How does a small protein grip a site that offers both backbone hydrogen bonds and greasy side chains? Here the target is a replication initiation protein-like C-terminal domain-containing protein from Lachnospiraceae. The starting minibinder, 72 residues long, pairs its first strand with a target strand and lays the rest of its sheet against hydrophobic residues on and near the target's helices. Every structure and every effect on binding described here comes from computation, not experiment.

Target: MIRTKKPFFTIEQIKKKCEKEEFISNSEGYHFDESKFDDFDTAKTVYIGAGKSGLSYRFYDKDKEVCSKHNKTLDEVGSWKRTEMQLRDDKAHAFAMTFKDRPLELGELAFGLLANNLRFVVPNRNESNKSRWKTCRFWERFLGAVEVLKLQVPKHIIPLRKHSNGSQRVA

Starting binder: MILIAIDDDPKKLKIDIYVKDKDDDKSLFARIVLNRDTGKITISFSPFSDFEDDDDDDDDDWIVVVSFSASQ

This is the structural model for those sequences.
């Protein structure tokens, strides 16, 4: 499930979903940026959301960026795709306050933001309401992986040891 | 500004939280890493640090590290 050794998606897959309008987002617009990487390849970036949006996204070939900046090959760096969520204004404030109070819920907060605000979908001719189209497989797998990063509160972190009855051992 | 970076590479899935202060500097505040080979999840907190974006392997300053095997 989380043990795949290849990327969950390529930036080209994201670009194609955007070109086909096969996504649902809280943010307006999208655009693409490409720069030469070598004679046969480019480093790609997809932006979703306007610069004024309280939540916007960027997907890019981090591996190629690192290769260019540090004069390394893709074999040395390996596959590395980065997804960024940029929070501004009220959304940034709300996130910061929640994180300050409950820092161990970081994975849950990140997953919730992503899952509730951006979906790449599969078109369905029998469904006129685009919001009811199903999430595509690569995005479903990616969200499932991010969801695993939610903490299960298993037991007594440091404060709980004062109240432990000694029946729970951390092996 | 809050920047949430989710990194997908063959060895790990990583979430980094950066906070942009009033002086336009990014500071890495938190990192969650899933080791894809072992299934272990590690959480690191860095309440104050000026991490570089491209130097994602160092954890010079962190407060709490919690590791467990996901079973639920």
């Amino acid at each position: 499930m989380i043990r795949t050794k290849k990327p969950f998606f390529t930036i080209e897959q994201i670009k194609k979903k955007c070109e086909k309008e096969e996504f649902i987002s809280n943010s307006e617009g999208y655009h693409f940026d490409e720069s030469k990487f070598d004679d046969f390849d480019t480093a790609k970036t997809v932006y979703i959301g306007a610069g004024k949006s309280g939540l916007s996204y960027r997907f890019y070939d981090k591996d190629k960026e690192v290769c260019s900046k540090h004069n390394k090959t893709l074999d040395e760096v390996g596959s590395w795709k980065r997804t960024e969520m940029q929070l501004r204004d009220d959304k940034a404030h709300a996130f910061a306050m929640t994180f300050k109070d409950r820092p161990l819920e970081l994975g849950e907060l990140a997953f919730g933001l992503l899952a509730n605000n951006l979906r790449f979908v599969v078109p369905n001719r029998n469904e006129s309401n685009k919001s009811r189209w199903k999430t595509c497989r690569f995005w479903e797998r990616f969200l499932g992986a991010v969801e695993v990063l939610k903490l299960q509160v298993p037991k007594h972190i440091i404060p709980l040891r004062k109240h432990s009855n000694g029946s729970q051992r951390v092996a | 500004m809050i920047l949430i970076a989710i990194d997908d590479d063959p060895k790990k899935l990583k979430i980094d939280i950066y906070v942009k202060d009033k002086d336009d500097d990014k500071s890495l505040f938190a990192r969650i890493v899933l080791n894809r080979d072992t299934g272990k999840i590690t959480i690191s907190f860095s309440p104050f640090s000026d991490f570089e974006d491209d130097d994602d392997d160092d954890d010079d300053d962190w407060i709490v590290v919690v590791s467990f095997s996901a079973s639920q």

All swaps are in the binder. Each round is compared with the reference, the best design so far.

## Round 1

Q: Suppose I introduce I2→E/D7→N. What happens to predicted binding?

A: It falls sharply, and no reliable pose emerges. Both positions lie on the first strand. I2 packs against target L87, A92, F95 and A96, an oily setting for a charge, while D7 forms a salt bridge with target R82 that neutral asparagine cannot keep. Either swap could be responsible, and neither is kept.

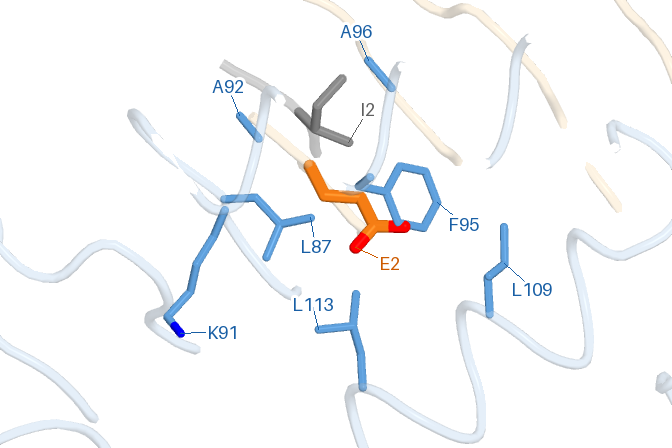
I2→E, overlaid on the earlier pose near target L87, A92, F95 and A96, with the old side chain gray, the new one orange and target residues blue. Only one of the repeated predictions is pictured each time, with dashes for its possible hydrogen bonds; only those that persist from model to model count as bonds in the text.

## Round 2

Q: Does R36→Q/I41→V leave predicted affinity intact?

A: No, it drops, and the pose becomes uncertain. In the reference, loop residue R36 hydrogen-bonds to the backbone of target T4 and rests on target F8, while fourth-strand I41 contacts target V148 and L149. Both replacements are shorter and may not reach as well. The reference stands.

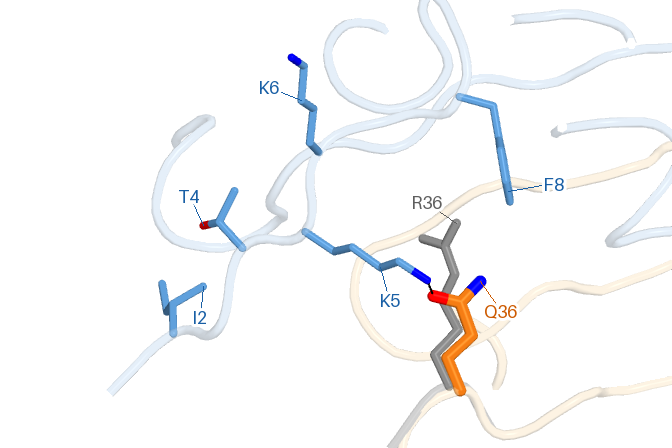
R36→Q near target T4, K6 and F8.

## Round 3

Q: Would R36→K/F68→L be expected to bind less well than the reference?

A: No, it is predicted to bind better. K36 gives up arginine's contacts and only grazes target R3. In the tail, L68 merely brushes target L151, where phenylalanine packed. Binder D56 also loses its salt bridge to target R82. These losses do not explain the gain, but the variant becomes the reference.

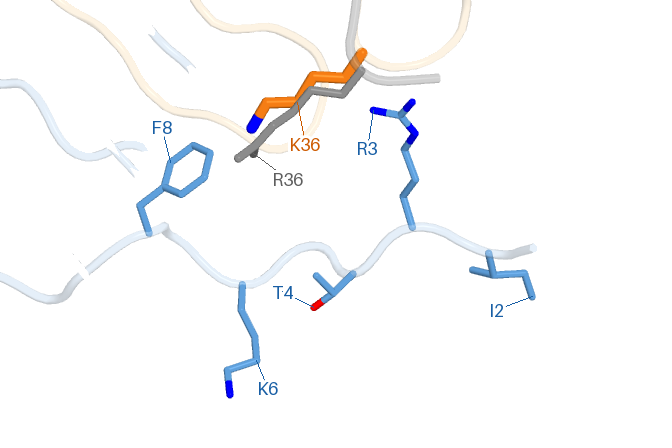
R36→K near target R3, T4 and F8.

## Round 4

Q: Should I expect I32→L/K36→M to leave binding intact, or change it?

A: The prediction is much worse, with no dependable pose. Third-strand I32 sits against target L106, L149 and L151. Leucine branches farther from the backbone and may fit there poorly, while methionine removes a charge from a loop with little target contact. Both are discarded.

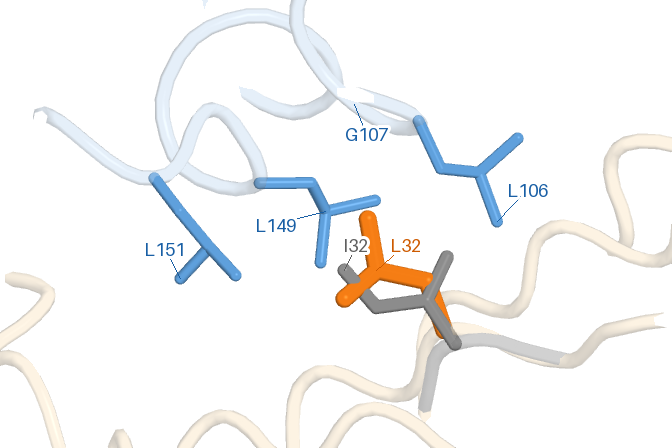
I32→L near target L106, L149 and L151.

## Round 5

Q: Is predicted binding gained or reduced with I2→F/A30→I?

A: Greatly reduced, and the binder cannot be placed with confidence. I2 lies against target F95 and its neighbours, and third-strand A30 against target F99. Both swaps add bulk where the surfaces already meet, so crowding is plausible. The reference stays.

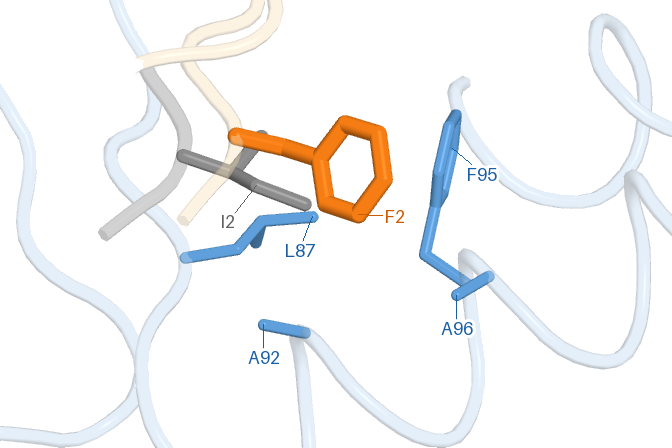
I2→F near target L87, A92, F95 and A96.

## Round 6

Q: Does I4→Y/D55→A weaken or strengthen modelled binding?

A: It weakens it greatly, leaving the pose unresolved. First-strand I4 pairs its backbone with target M85 and packs on M85 and F95, where a large ring with a hydroxyl may not fit. Alanine also removes the salt bridge from loop residue D55 to target K69. Neither swap survives.

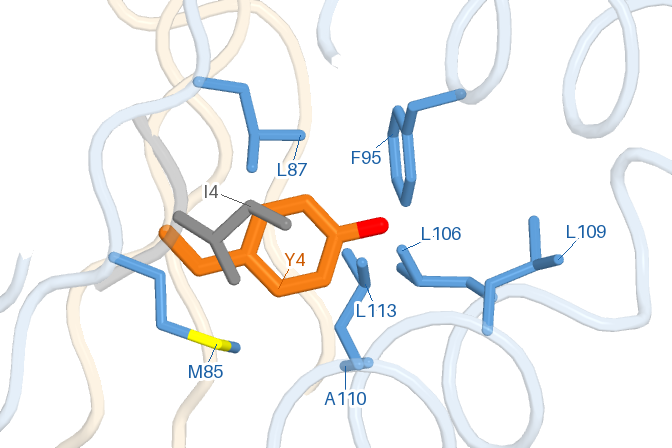
I4→Y, overlaid on the earlier pose near target M85, L87 and F95.

## Round 7

Q: If I introduce I4→L/L13→V, what happens to predicted binding?

A: It decreases steeply, without a trustworthy pose. Leucine keeps position 4 hydrophobic but changes its shape against target M85 and F95. Valine shortens second-strand L13, which reaches target A145, V146 and L149. Either could loosen the packing, and both are dropped.

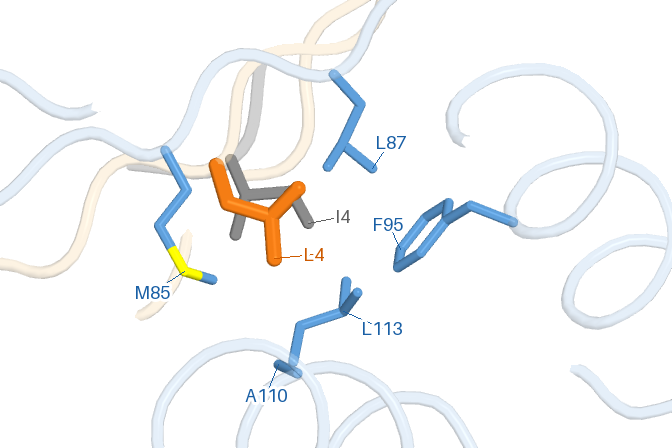
I4→L near target M85, L87 and F95.

## Round 8

Q: Does I4→M/D7→S/I32→L/L34→H leave predicted affinity intact?

A: No, it drops a long way, and the pose is unreliable. The swaps reshape positions 4 and 32, remove D7's charge beside target R82, and put a polar ring where third-strand L34 skims target V148 and L149. No single cause can be picked out. The reference is unchanged.

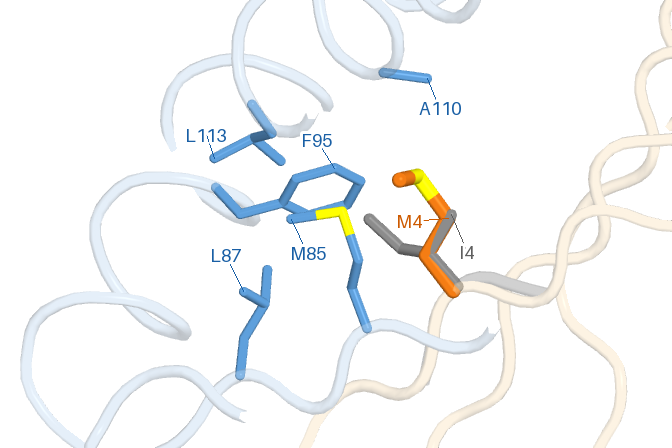
I4→M near target M85, F95 and A110.

## Round 9

Q: Would D9→A/L13→F be expected to bind less well than the reference?

A: No, the prediction improves. F13 keeps leucine's contacts with target A145, V146 and L149 and adds target F8 and F142, suggesting that the ring fills spare room among aromatic neighbours. Loop residue A9 rests on target W80, as aspartate did. The swaps are not tested apart, and both carry forward.

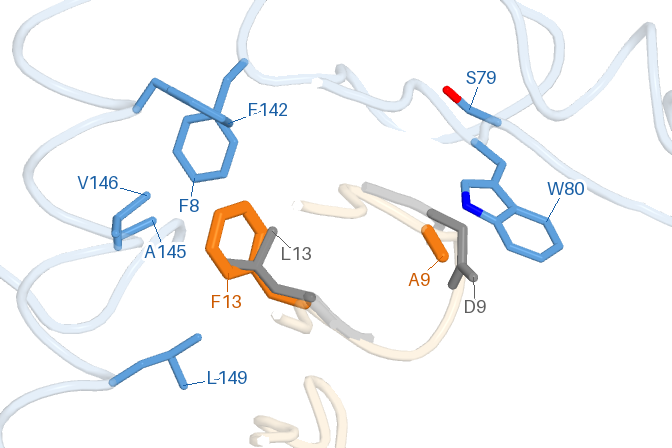
L13→F and D9→A near target F8, W80, F142 and L149.

## Round 10

Q: Should I expect M1→Y/P10→G/I32→L to leave binding intact, or change it?

A: Predicted binding changes greatly for the worse, and the pose shifts. At the chain's start, Y1 adds target Q86 to its contact with R88. G10 trades proline's packing on target G78 and S79 for a backbone hydrogen bond to S79, probably loosening its loop. L32 and F13 both lose target L149. Every variant containing I32→L has fared badly, though always with other swaps. The reference holds.

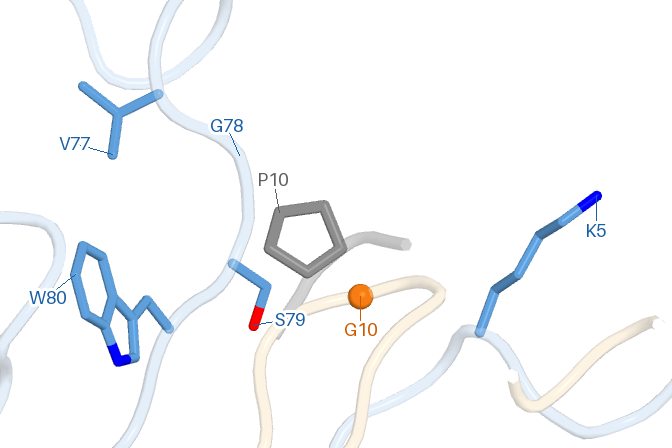
P10→G near target G78, S79 and W80.

## Round 11

Q: Is predicted binding gained or reduced with L3→Y/D8→V/F45→W/D54→N?

A: Reduced, with a shifted pose. On the first strand, Y3 adds target Q86, while V8 reaches target F142 but loses aspartate's hydrogen bond to the target F8 backbone. Fourth-strand W45 exchanges target F99 for L104, and loop residue N54 has no lasting contact. Binder F13 loses target F8 and F142, perhaps displaced by V8. None is kept.

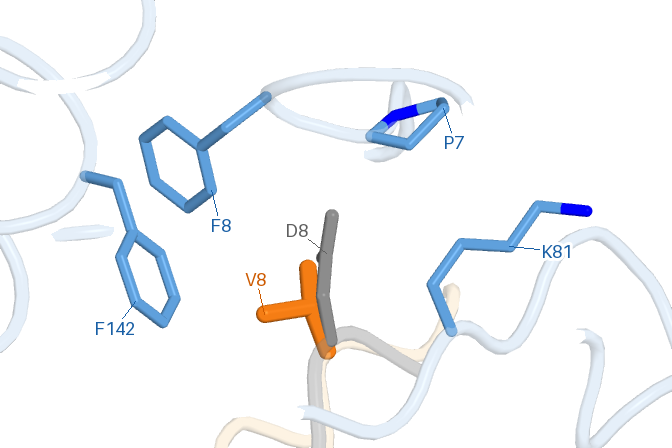
D8→V near target F8, K81 and F142.

## Round 12

Q: Does I2→L/K14→R/D37→K/L68→G weaken or strengthen modelled binding?

A: It strengthens it. L2 keeps the backbone bond to target L87 and packs on A92 and F95, with less side-chain contact to L87 and A96. Binder I17 gains target F99. Second-strand R14, like the lysine before it, puts a positive charge near target R82, and loop positions 37 and 68 stay clear of the target. The contacts offer no clear cause. This is the new reference.

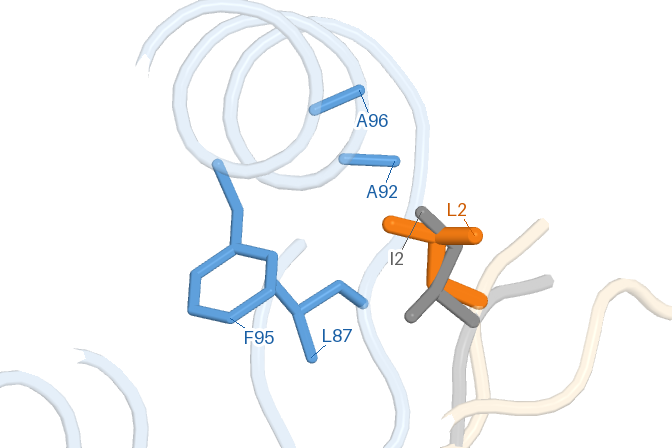
I2→L near target L87, A92, F95 and A96.

## Round 13

Q: Suppose I introduce S67→T/S71→N. What happens to predicted binding?

A: It stays about the same. T67 just brushes target P154, and N71 loses serine's faint contact with target Q152. These polar tail positions seem to contribute little, and the reference remains.

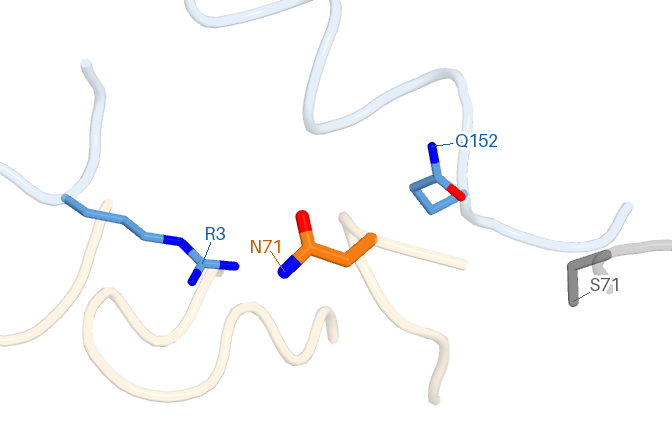
S71→N near target R3 and Q152, with the old binder overlaid on the new pose.

## Round 14

Q: Does A9→S/I17→M leave predicted affinity intact?

A: Yes, essentially intact. S9 still rests on target W80, and second-strand M17 meets target F95, F99 and L106 as isoleucine does. Binder I4 loses contact with target L87. Both swapped sites appear to tolerate similar side chains, but the reference stays.

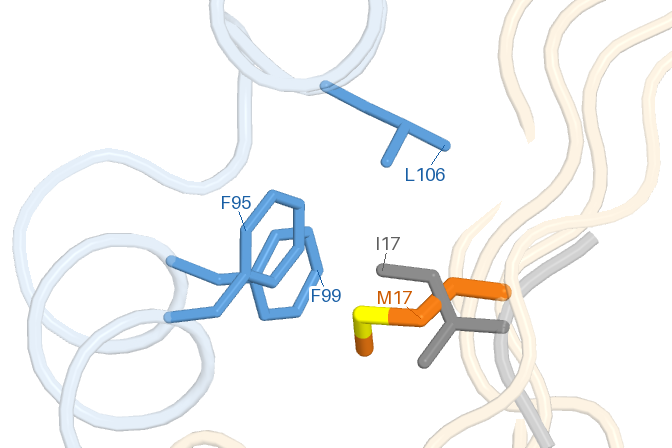
I17→M near target F95, F99 and L106.

## Round 15

Q: Would D53→P/D59→T/D61→G be expected to bind less well than the reference?

A: No, about as well. These acidic loop positions have no persistent target contact before or after, which probably explains the tolerance. Gains elsewhere, including a salt bridge from binder D55 to target R82, come with some lost packing. The swaps are not carried forward.

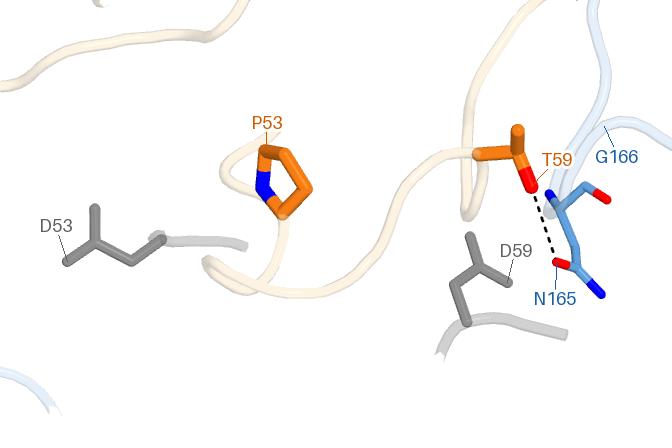
D59→T and D53→P near target N165 and G166, with the old binder overlaid on the new pose.

## Round 16

Q: Should I expect I17→L/V65→Q/S71→N to leave binding intact, or change it?

A: Predicted binding changes for the better. L17 keeps target F95, F99 and L106. In the tail, Q65 grazes target I158 where valine grazed L160, and N71 makes no lasting contact. Binder I15 and I32 lose target A110 and L149, respectively. Leucine may fit more snugly, but the contacts do not establish why the variant improves. All three swaps are kept.

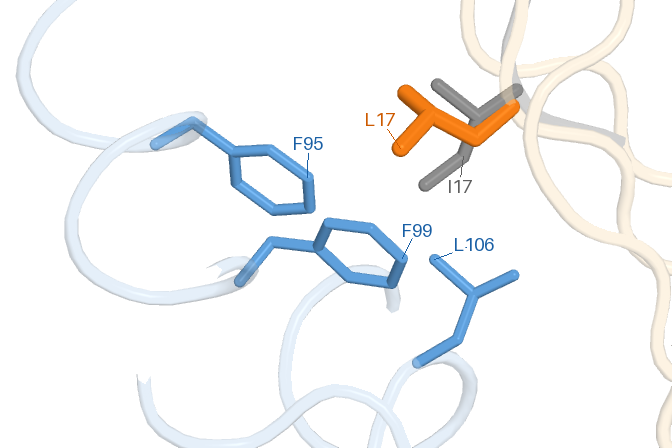
I17→L near target F95, F99 and L106.

## What the target asks of a binder

The best design combines rounds 3, 9, 12 and 16. It is predicted to bind far better than the start, with a confidently modelled interface.

Final binder: MLLIAIDDAPKKFRIDLYVKDKDDDKSLFARIVLNKKTGKITISFSPFSDFEDDDDDDDDDWIVQVSGSANQ

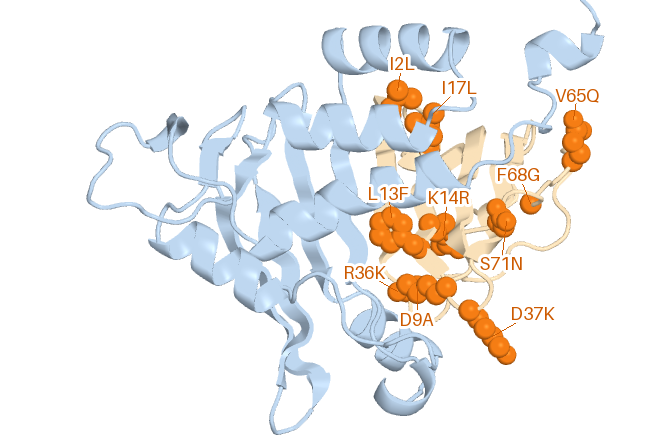
The final complex, with the target pale blue, the binder pale orange and side chains that differ from the start shown as orange spheres.

The predictions favor a first strand whose positions 2, 4, 6 and 8 pair with the backbone of target L87, M85, T83 and K81. They favor leucine at binder position 2 and isoleucine at 4, both against target F95. Aspartates suit 7, for target W80 and R82, and 8, for the target F8 backbone, with proline at 10 beside target S79.

Across the sheet, they favor phenylalanine at binder position 13, among target F8, F142 and L149, and a medium-sized hydrophobic residue at 17. Around target F99 and L106, the best design retains binder A30, I32 and F45. The tested tail and acidic loop positions with little target contact appear more forgiving.

The predictions argue against charge or an aromatic ring at binder position 2, replacing I4, neutralizing D7 or D8, and leucine at 32. Each warning is an inference, because every such swap came with others.